# A nanobody against an HTH cro/C1-type domain: review of the interface

Target, an HTH cro/C1-type domain-containing protein: MSRRKNNGSKIALARKELNLTQKQLAATTGINKSTLSQIENGKFSGSLDILERYLDALDLQLTVEPKKRQLPDWDELDTLFGDE

Starting nanobody (VHH): QVQLAESGGGLVQPGGSLRLSCSASGGTSRILVSGWYRQAPGKQRELVASIYLRSGSTTNYADSVKGRFTISRDNVEKRVYLEMNNLKPEDTAVYYCNAKRPGGQYWGQGTQVTVSS

Structure prediction before any mutation:
């Protein structure tokens, strides 16, 4: 699943937990409802400004972090592959 | 930590009106949505009305109360109101104030509304 689809799902969950509809958020943000749906489904390719405006309405923000890789230590890999 | 307190419940005749009030104390800066739920004996708690508290204050109502109930807010006094008009026996329930933020929500202790002749 793409990172945009993952992020879109998190945005949709946040909206639903607040019991807000896309129609309500379109009205309060001035962003078309179809654009909000594209954001939530990971299909939005428009401006970062639009995305950030939607996120702000939900009290969310974007952050930039190093990639997290959950690889076993080399010793754990040896155990998995049976080299001992 | 947010604490919510309801007031304005009571006994009223069918066709009458009541105004519920909810006040909040504590750290309310992250609250985005507030509203009212109700629970009648033997039934699940259901949404009655909600209001988005930032600019463009949109509202949402249960179908059963549309046209009769109005949710509103007072930013100066940090209160949310439910004006209930043309009350029916079916509106009898405990009414709970609710406040939601990302990652959490808060509930009041409830106020009884009884509609009976």

The site took in the target's helical residues A14, E17, L18, Q24, A27, T28, D56, A57 and L58, along with loop residues N19, L20, D59 and L60. Numbering runs sequentially along each chain, without an antibody numbering scheme. All structures and binding effects described here were computed, and none was measured in a laboratory.

In the starting model, the binder's CDR1 set L32 and V33 against the target's leucines and paired R30 with the target's D59. CDR2 reached the target through Y52, R54, S55 and T58, and CDR3 through K100 and P102. Each mutant carried one substitution in the binder and was compared with the running best, initially the starting design.

## CDR1 and CDR2 across the leucine patch

V33L, within the binding region of CDR1, was predicted to disfavor binding to the target. The binder's V33 had packed against the target's L20, whereas the leucine mutant could not be placed on the target with confidence. Leucine is just as nonpolar as valine but reaches farther and branches later, so the position may have needed valine's compact shape. Without a reliable model of the complex, that remained a guess.

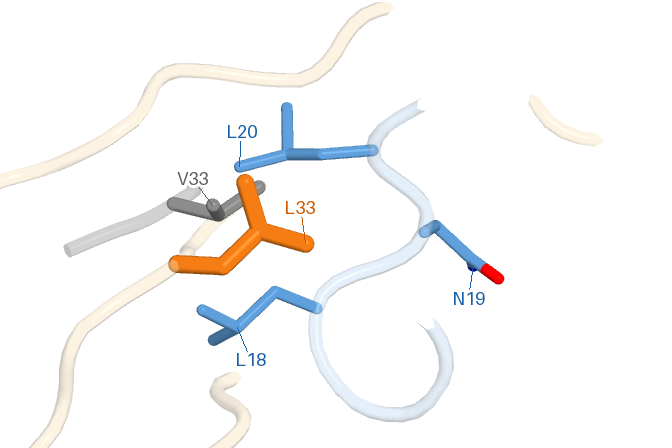
V33L near the target's L18, N19 and L20, with the old side chain in gray, the new one in orange and target residues in blue. Throughout, dashed lines are the polar contacts of just the one model drawn; the text goes by what most predictions agree on, which may be fewer bonds.

The L32I mutant, assessed against the target, showed essentially no change in predicted affinity. In CDR1, both leucine and isoleucine lay against the target's L18, L58 and D59. The two side chains are isomers, and this largely nonpolar patch apparently accepted the same volume with different branching. The running best kept L32.

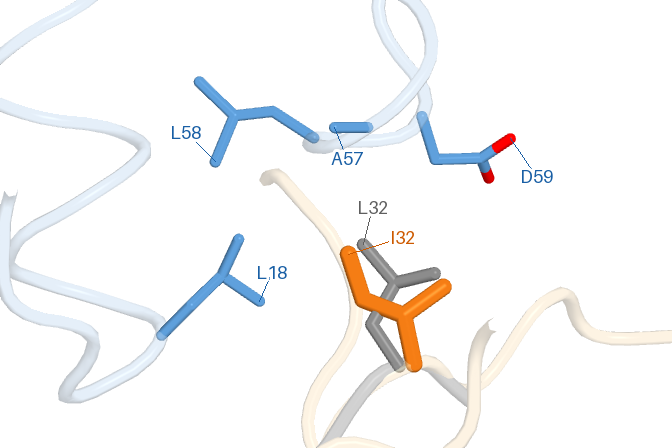
L32I beside the target's L18, A57, L58 and D59.

For T58S in CDR2, the computed verdict was inconsequential. Serine touched the target's Q24, as threonine had. The substitution removed a methyl group and kept the hydroxyl, which suggested that threonine's methyl contributed little in this arrangement. T58 stayed in place.

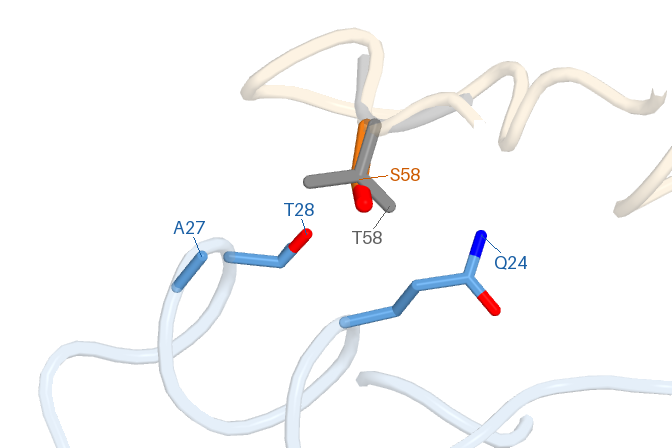
T58S with the target's Q24, A27 and T28.

With Y52A in the binder, predicted binding to the target went down. This CDR2 tyrosine had rested on the target's L20 and T28 and hydrogen-bonded to the backbone of the target's A57. No dependable complex emerged for the alanine mutant. A methyl group can neither cover the surface that a ring does nor form that bond, so lost packing and a lost polar anchor could both have contributed.

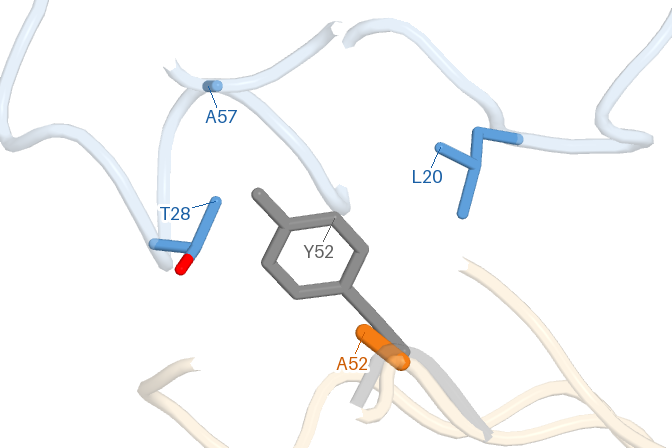
Y52A, laid onto the earlier design's pose, with the target's L20, T28 and A57.

## CDR3 and the edges of the site

The P102V mutant was predicted to be a better binder than the running best. Proline, in CDR3, had lain against the target's D59, while valine packed against the target's A14 and L60. The backbone of the binder's neighboring G103 also gained a hydrogen bond to the target's E17.

Valine thus had nonpolar partners where proline had an acidic one. Removing proline's ring also frees the backbone, which may have let the loop settle against E17. The packing and the new bond arrived together, so their shares could not be separated. P102V was carried forward.

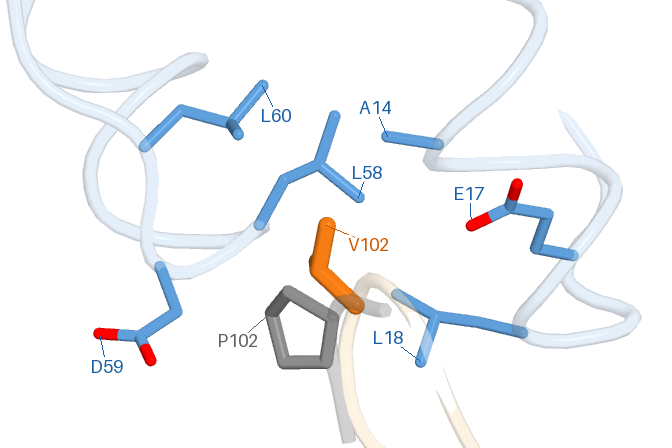
P102V among the target's A14, E17, L18, L58, D59 and L60.

Q105E, farther along CDR3, was predicted to strongly disfavor binding. The binder's Q105 had made no steady contact with the target, yet the glutamate mutant yielded no trustworthy binding pose. The contacts did not explain this. An added negative charge might have been unwelcome near a site bearing the target's E17, D56 and D59, or might have disturbed the loop itself. Glutamine was retained.

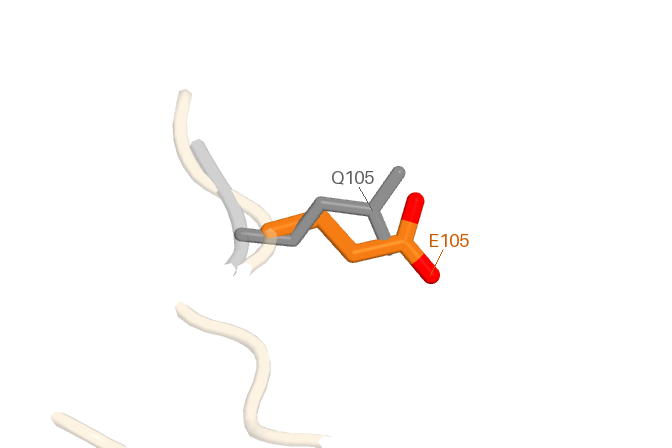
Q105E, with no target residue close enough to be drawn.

The T58R mutant, set against the target, showed a loss in predicted affinity. The binder's threonine had touched the target's Q24. Arginine instead lay against the target's A27 and hydrogen-bonded to its backbone. The new bond may not have repaid the loss of the Q24 contact and the cost of ordering a long, charged side chain. Since serine had been tolerated, the position seemed to suit short residues, and T58 remained.

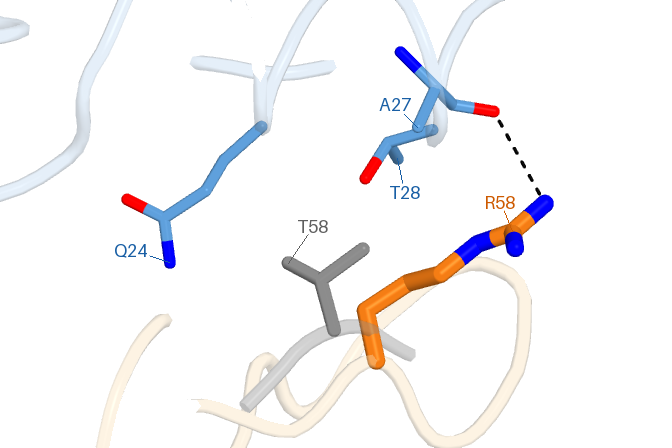
T58R alongside the target's Q24, A27 and T28.

The verdict on R30N in CDR1 was that it made little predicted difference. Arginine had packed against the target's D59 and formed a salt bridge with it, while the shorter, neutral asparagine only grazed that residue. Exposed salt bridges often contribute little because water competes for both charges. The binder's R54 had also paired with D59 from the start, which may have made R30 dispensable. The running best nevertheless kept its arginine.

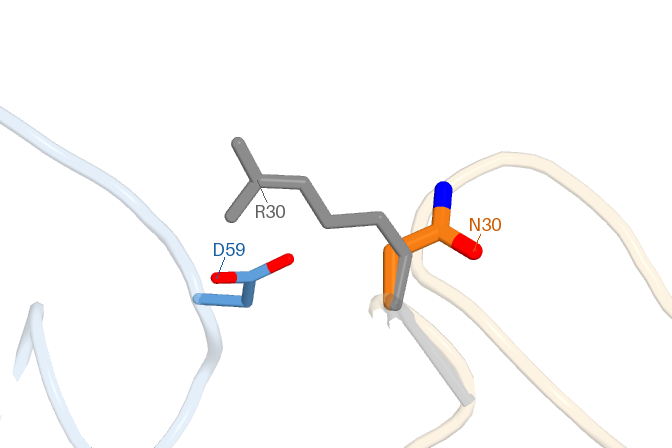
R30N opposite the target's D59.

When V102I was made in the binder, predicted binding stayed about where it was. Isoleucine preserved valine's contacts with the target's A14 and L60 and extended to the target's L18. This nonpolar patch apparently had room for either branched side chain, but the additional contact brought no clear benefit. Valine stayed at position 102.

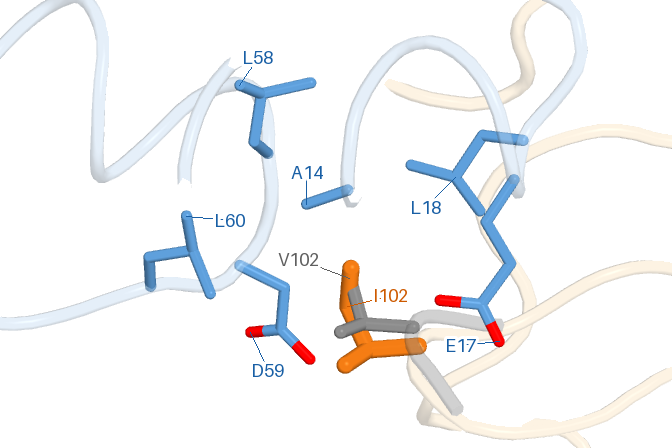
V102I among the target's A14, E17, L18, L58, D59 and L60.

## Side chains around the target's L18 and L20

The L32W mutant was modelled as a far worse binder than the running best. Leucine had fitted against the target's L18, L58 and D59, but with tryptophan the two proteins could not be confidently modelled together. Given that isoleucine had been accepted, the likeliest inference was that a large, rigid indole did not fit a space suited to a medium aliphatic side chain. The substitution was dropped.

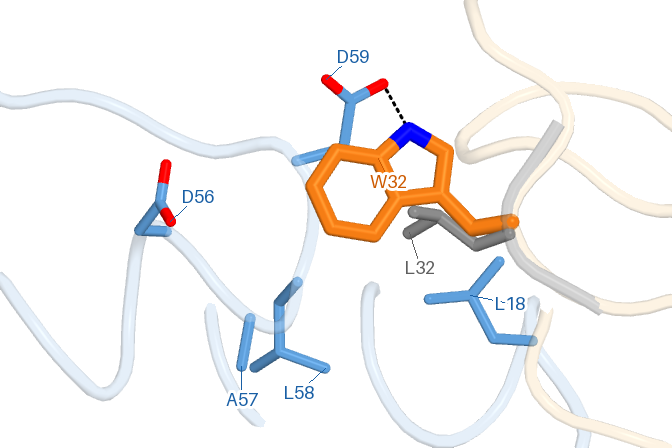
L32W with the target's L18, D56, A57, L58 and D59.

L32F, at the same CDR1 position, was predicted to weigh heavily against binding. Phenylalanine kept leucine's contacts with the target's L18, L58 and D59 and added the target's A57. The binder's K100 also picked up the target's N19, a contact present in the starting model but absent from the running best. These additions did not account for the loss. Read alongside the tryptophan result, it suggested that an aromatic ring could touch more of the target while fitting less well. L32 was retained.

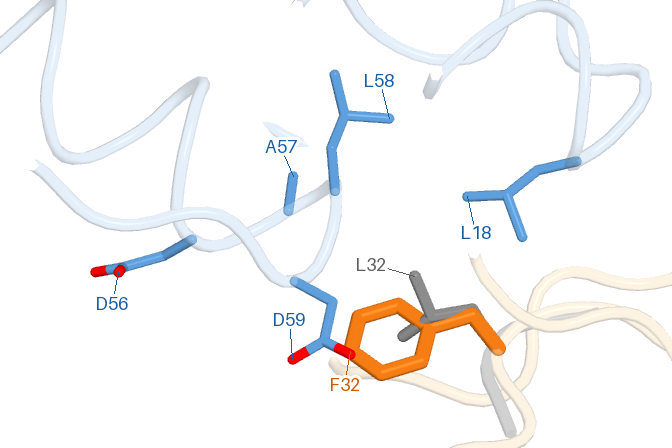
L32F with the target's L18, D56, A57, L58 and D59.

The R101L mutant showed no real change in computed affinity for the target. Arginine and leucine at this CDR3 position each just brushed the target's L18. A nonpolar residue might seem a natural partner for a target leucine, but this side chain probably engaged too little of it for charge or hydrophobicity to matter. R101 stayed.

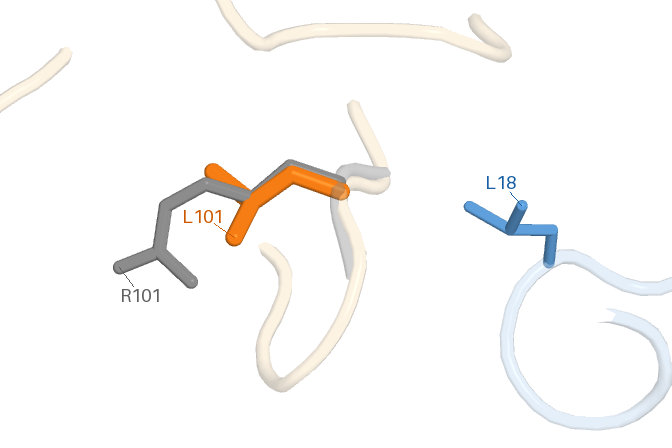
R101L near the target's L18.

For Y52V in CDR2, the predicted verdict was detrimental. Valine held on to the target's L20 but lost tyrosine's packing on the target's T28 and its hydrogen bond to the A57 backbone. The binder's K100 again picked up the target's N19, without rescuing the mutant. Together with the alanine result, this suggested that a small nonpolar group could not replace tyrosine's reach and hydroxyl. Neither mutant separated the value of the ring from that of the bond, and Y52 was kept.

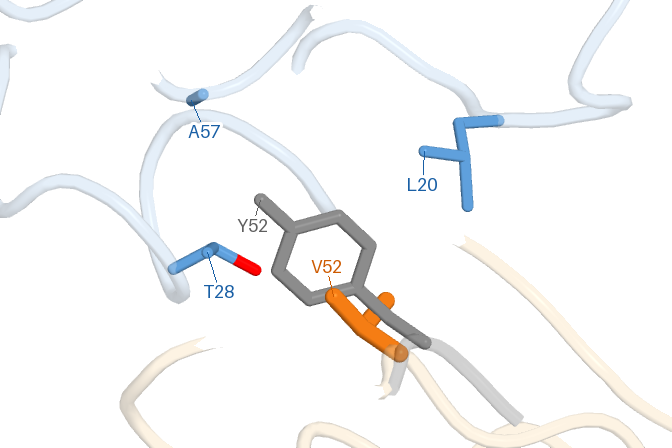
Y52V with the target's L20, T28 and A57.

## The Q24 to T28 helix and the surface by L18

With T58V in CDR2, predicted binding to the target went up. Valine maintained threonine's contact with the target's Q24 and also packed against the target's T28. It has nearly the same shape as threonine, with a methyl in place of the hydroxyl, and probably made a better partner for the carbon-rich parts of those side chains. Serine had been neutral and arginine unfavorable, so the series pointed to a compact, nonpolar residue. T58V joined P102V in the running best.

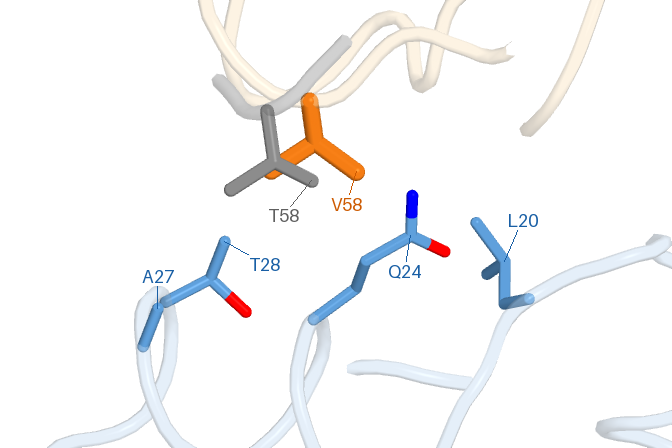
T58V beside the target's L20, Q24, A27 and T28.

R101L, now made in the design carrying V58, was predicted to bind about as well as the running best. As before, both the binder's arginine and its leucine replacement made only glancing contact with the target's L18. The agreement between the two backgrounds supported the view that this side chain was peripheral, and the substitution was not adopted.

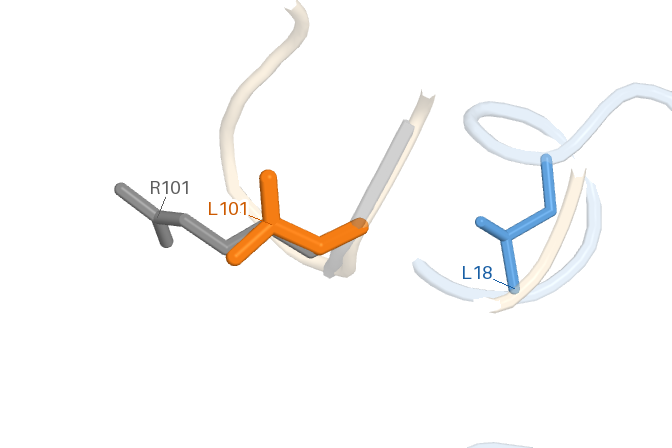
R101L in the V58 background, near the target's L18.

K100A, within the binding region of CDR3, was predicted to disfavor binding sharply. Lysine had packed against the target's L18, which alanine scarcely reached. Although lysine is charged at its tip, its methylene chain can cover a hydrophobic neighbor, and losing that cover was a plausible cause. Alanine also removed the charge, so a contribution from electrostatics or loop support could not be excluded. K100 was retained.

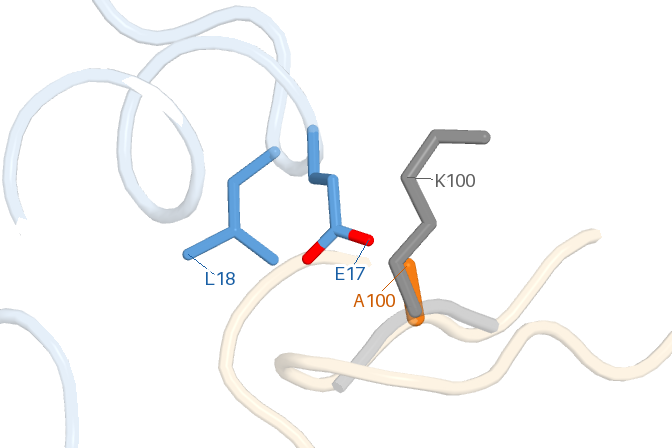
K100A with the target's E17 and L18.

L32F, reassessed in the V58 background, again gave a large loss in predicted affinity. The ring added the target's A57 to leucine's contacts with L18, L58 and D59, and the binder's K100 again reached the target's N19. This time the binder's R54 also lost its hydrogen bond to the target's D56 backbone and its salt bridge with D59.

Those losses were consistent with a bulky ring disturbing its surroundings. They were unlikely to be the whole explanation, because the earlier L32F mutant had fared very poorly without them. Leucine remained.

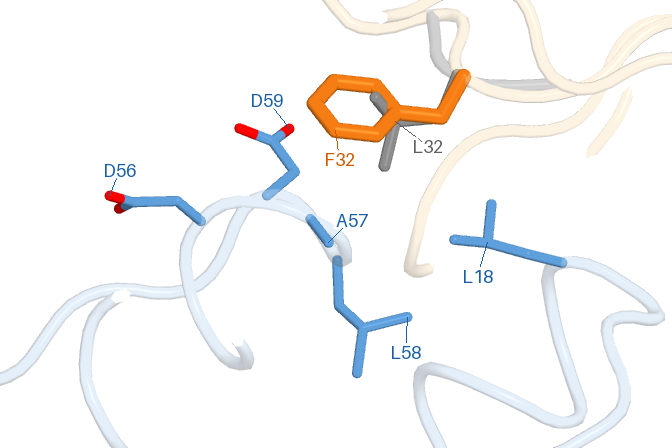
L32F in the V58 background, with the target's L18, D56, A57, L58 and D59.

For G56P in CDR2, the computed verdict was beneficial. Glycine had made no steady contact with the target. Proline packed against the target's T28 and formed a hydrogen bond to it through the binder's backbone, presumably using the carbonyl, since proline has no amide hydrogen. Its ring supplied a small nonpolar surface and may also have held the loop in a suitable shape. G56P was carried forward.

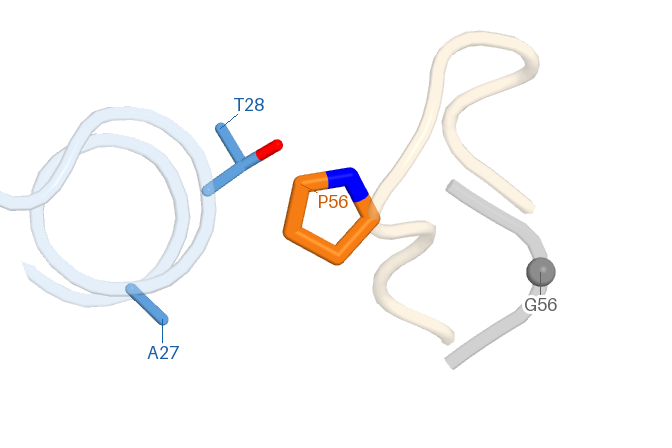
G56P beside the target's A27 and T28, with the old binder laid onto the new pose.

## The interface as a whole

The best design combined P102V, T58V and G56P: QVQLAESGGGLVQPGGSLRLSCSASGGTSRILVSGWYRQAPGKQRELVASIYLRSPSVTNYADSVKGRFTISRDNVEKRVYLEMNNLKPEDTAVYYCNAKRVGGQYWGQGTQVTVSS

It was predicted to bind far better than the starting nanobody, although confidence in its modelled interface was only moderate. In that model the binder's V102 touched the target's L18 as well as A14 and L60, and G103 kept its backbone bond to E17. P56 lay against the target's T28, while V58 retained only Q24 as a partner, so finer packing details deserved some caution.

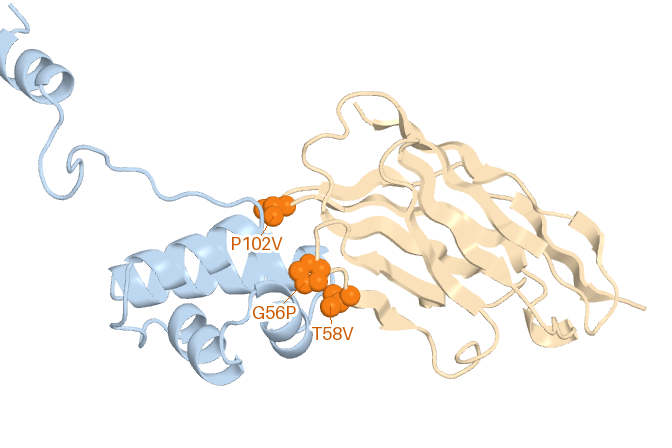
The whole final complex, with the target in pale blue, the binder in pale orange and side chains that differ from the start as orange spheres.

The predictions favored a binder that covered the target's L18, L20 and L58 with closely sized side chains: leucine or isoleucine at binder position 32, valine at 33, tyrosine at 52 and the long chain of lysine at 100. Around that core, they favored valine or isoleucine at 102 facing the target's A14 and L60, and proline at 56 and valine at 58 along the helix bearing Q24 and T28. Polar support came from the binder's Y52, R54 and G103, although R54 and G103 were never substituted. Positions 30 and 101 tolerated the replacements tried.

The predictions argued against aromatic rings at 32, leucine at 33, small residues at 52 or 100, arginine at 58 and glutamate at 105. Extra contacts alone were a poor guide, and the favored substitutions all placed compact, nonpolar side chains against the target while preserving the core.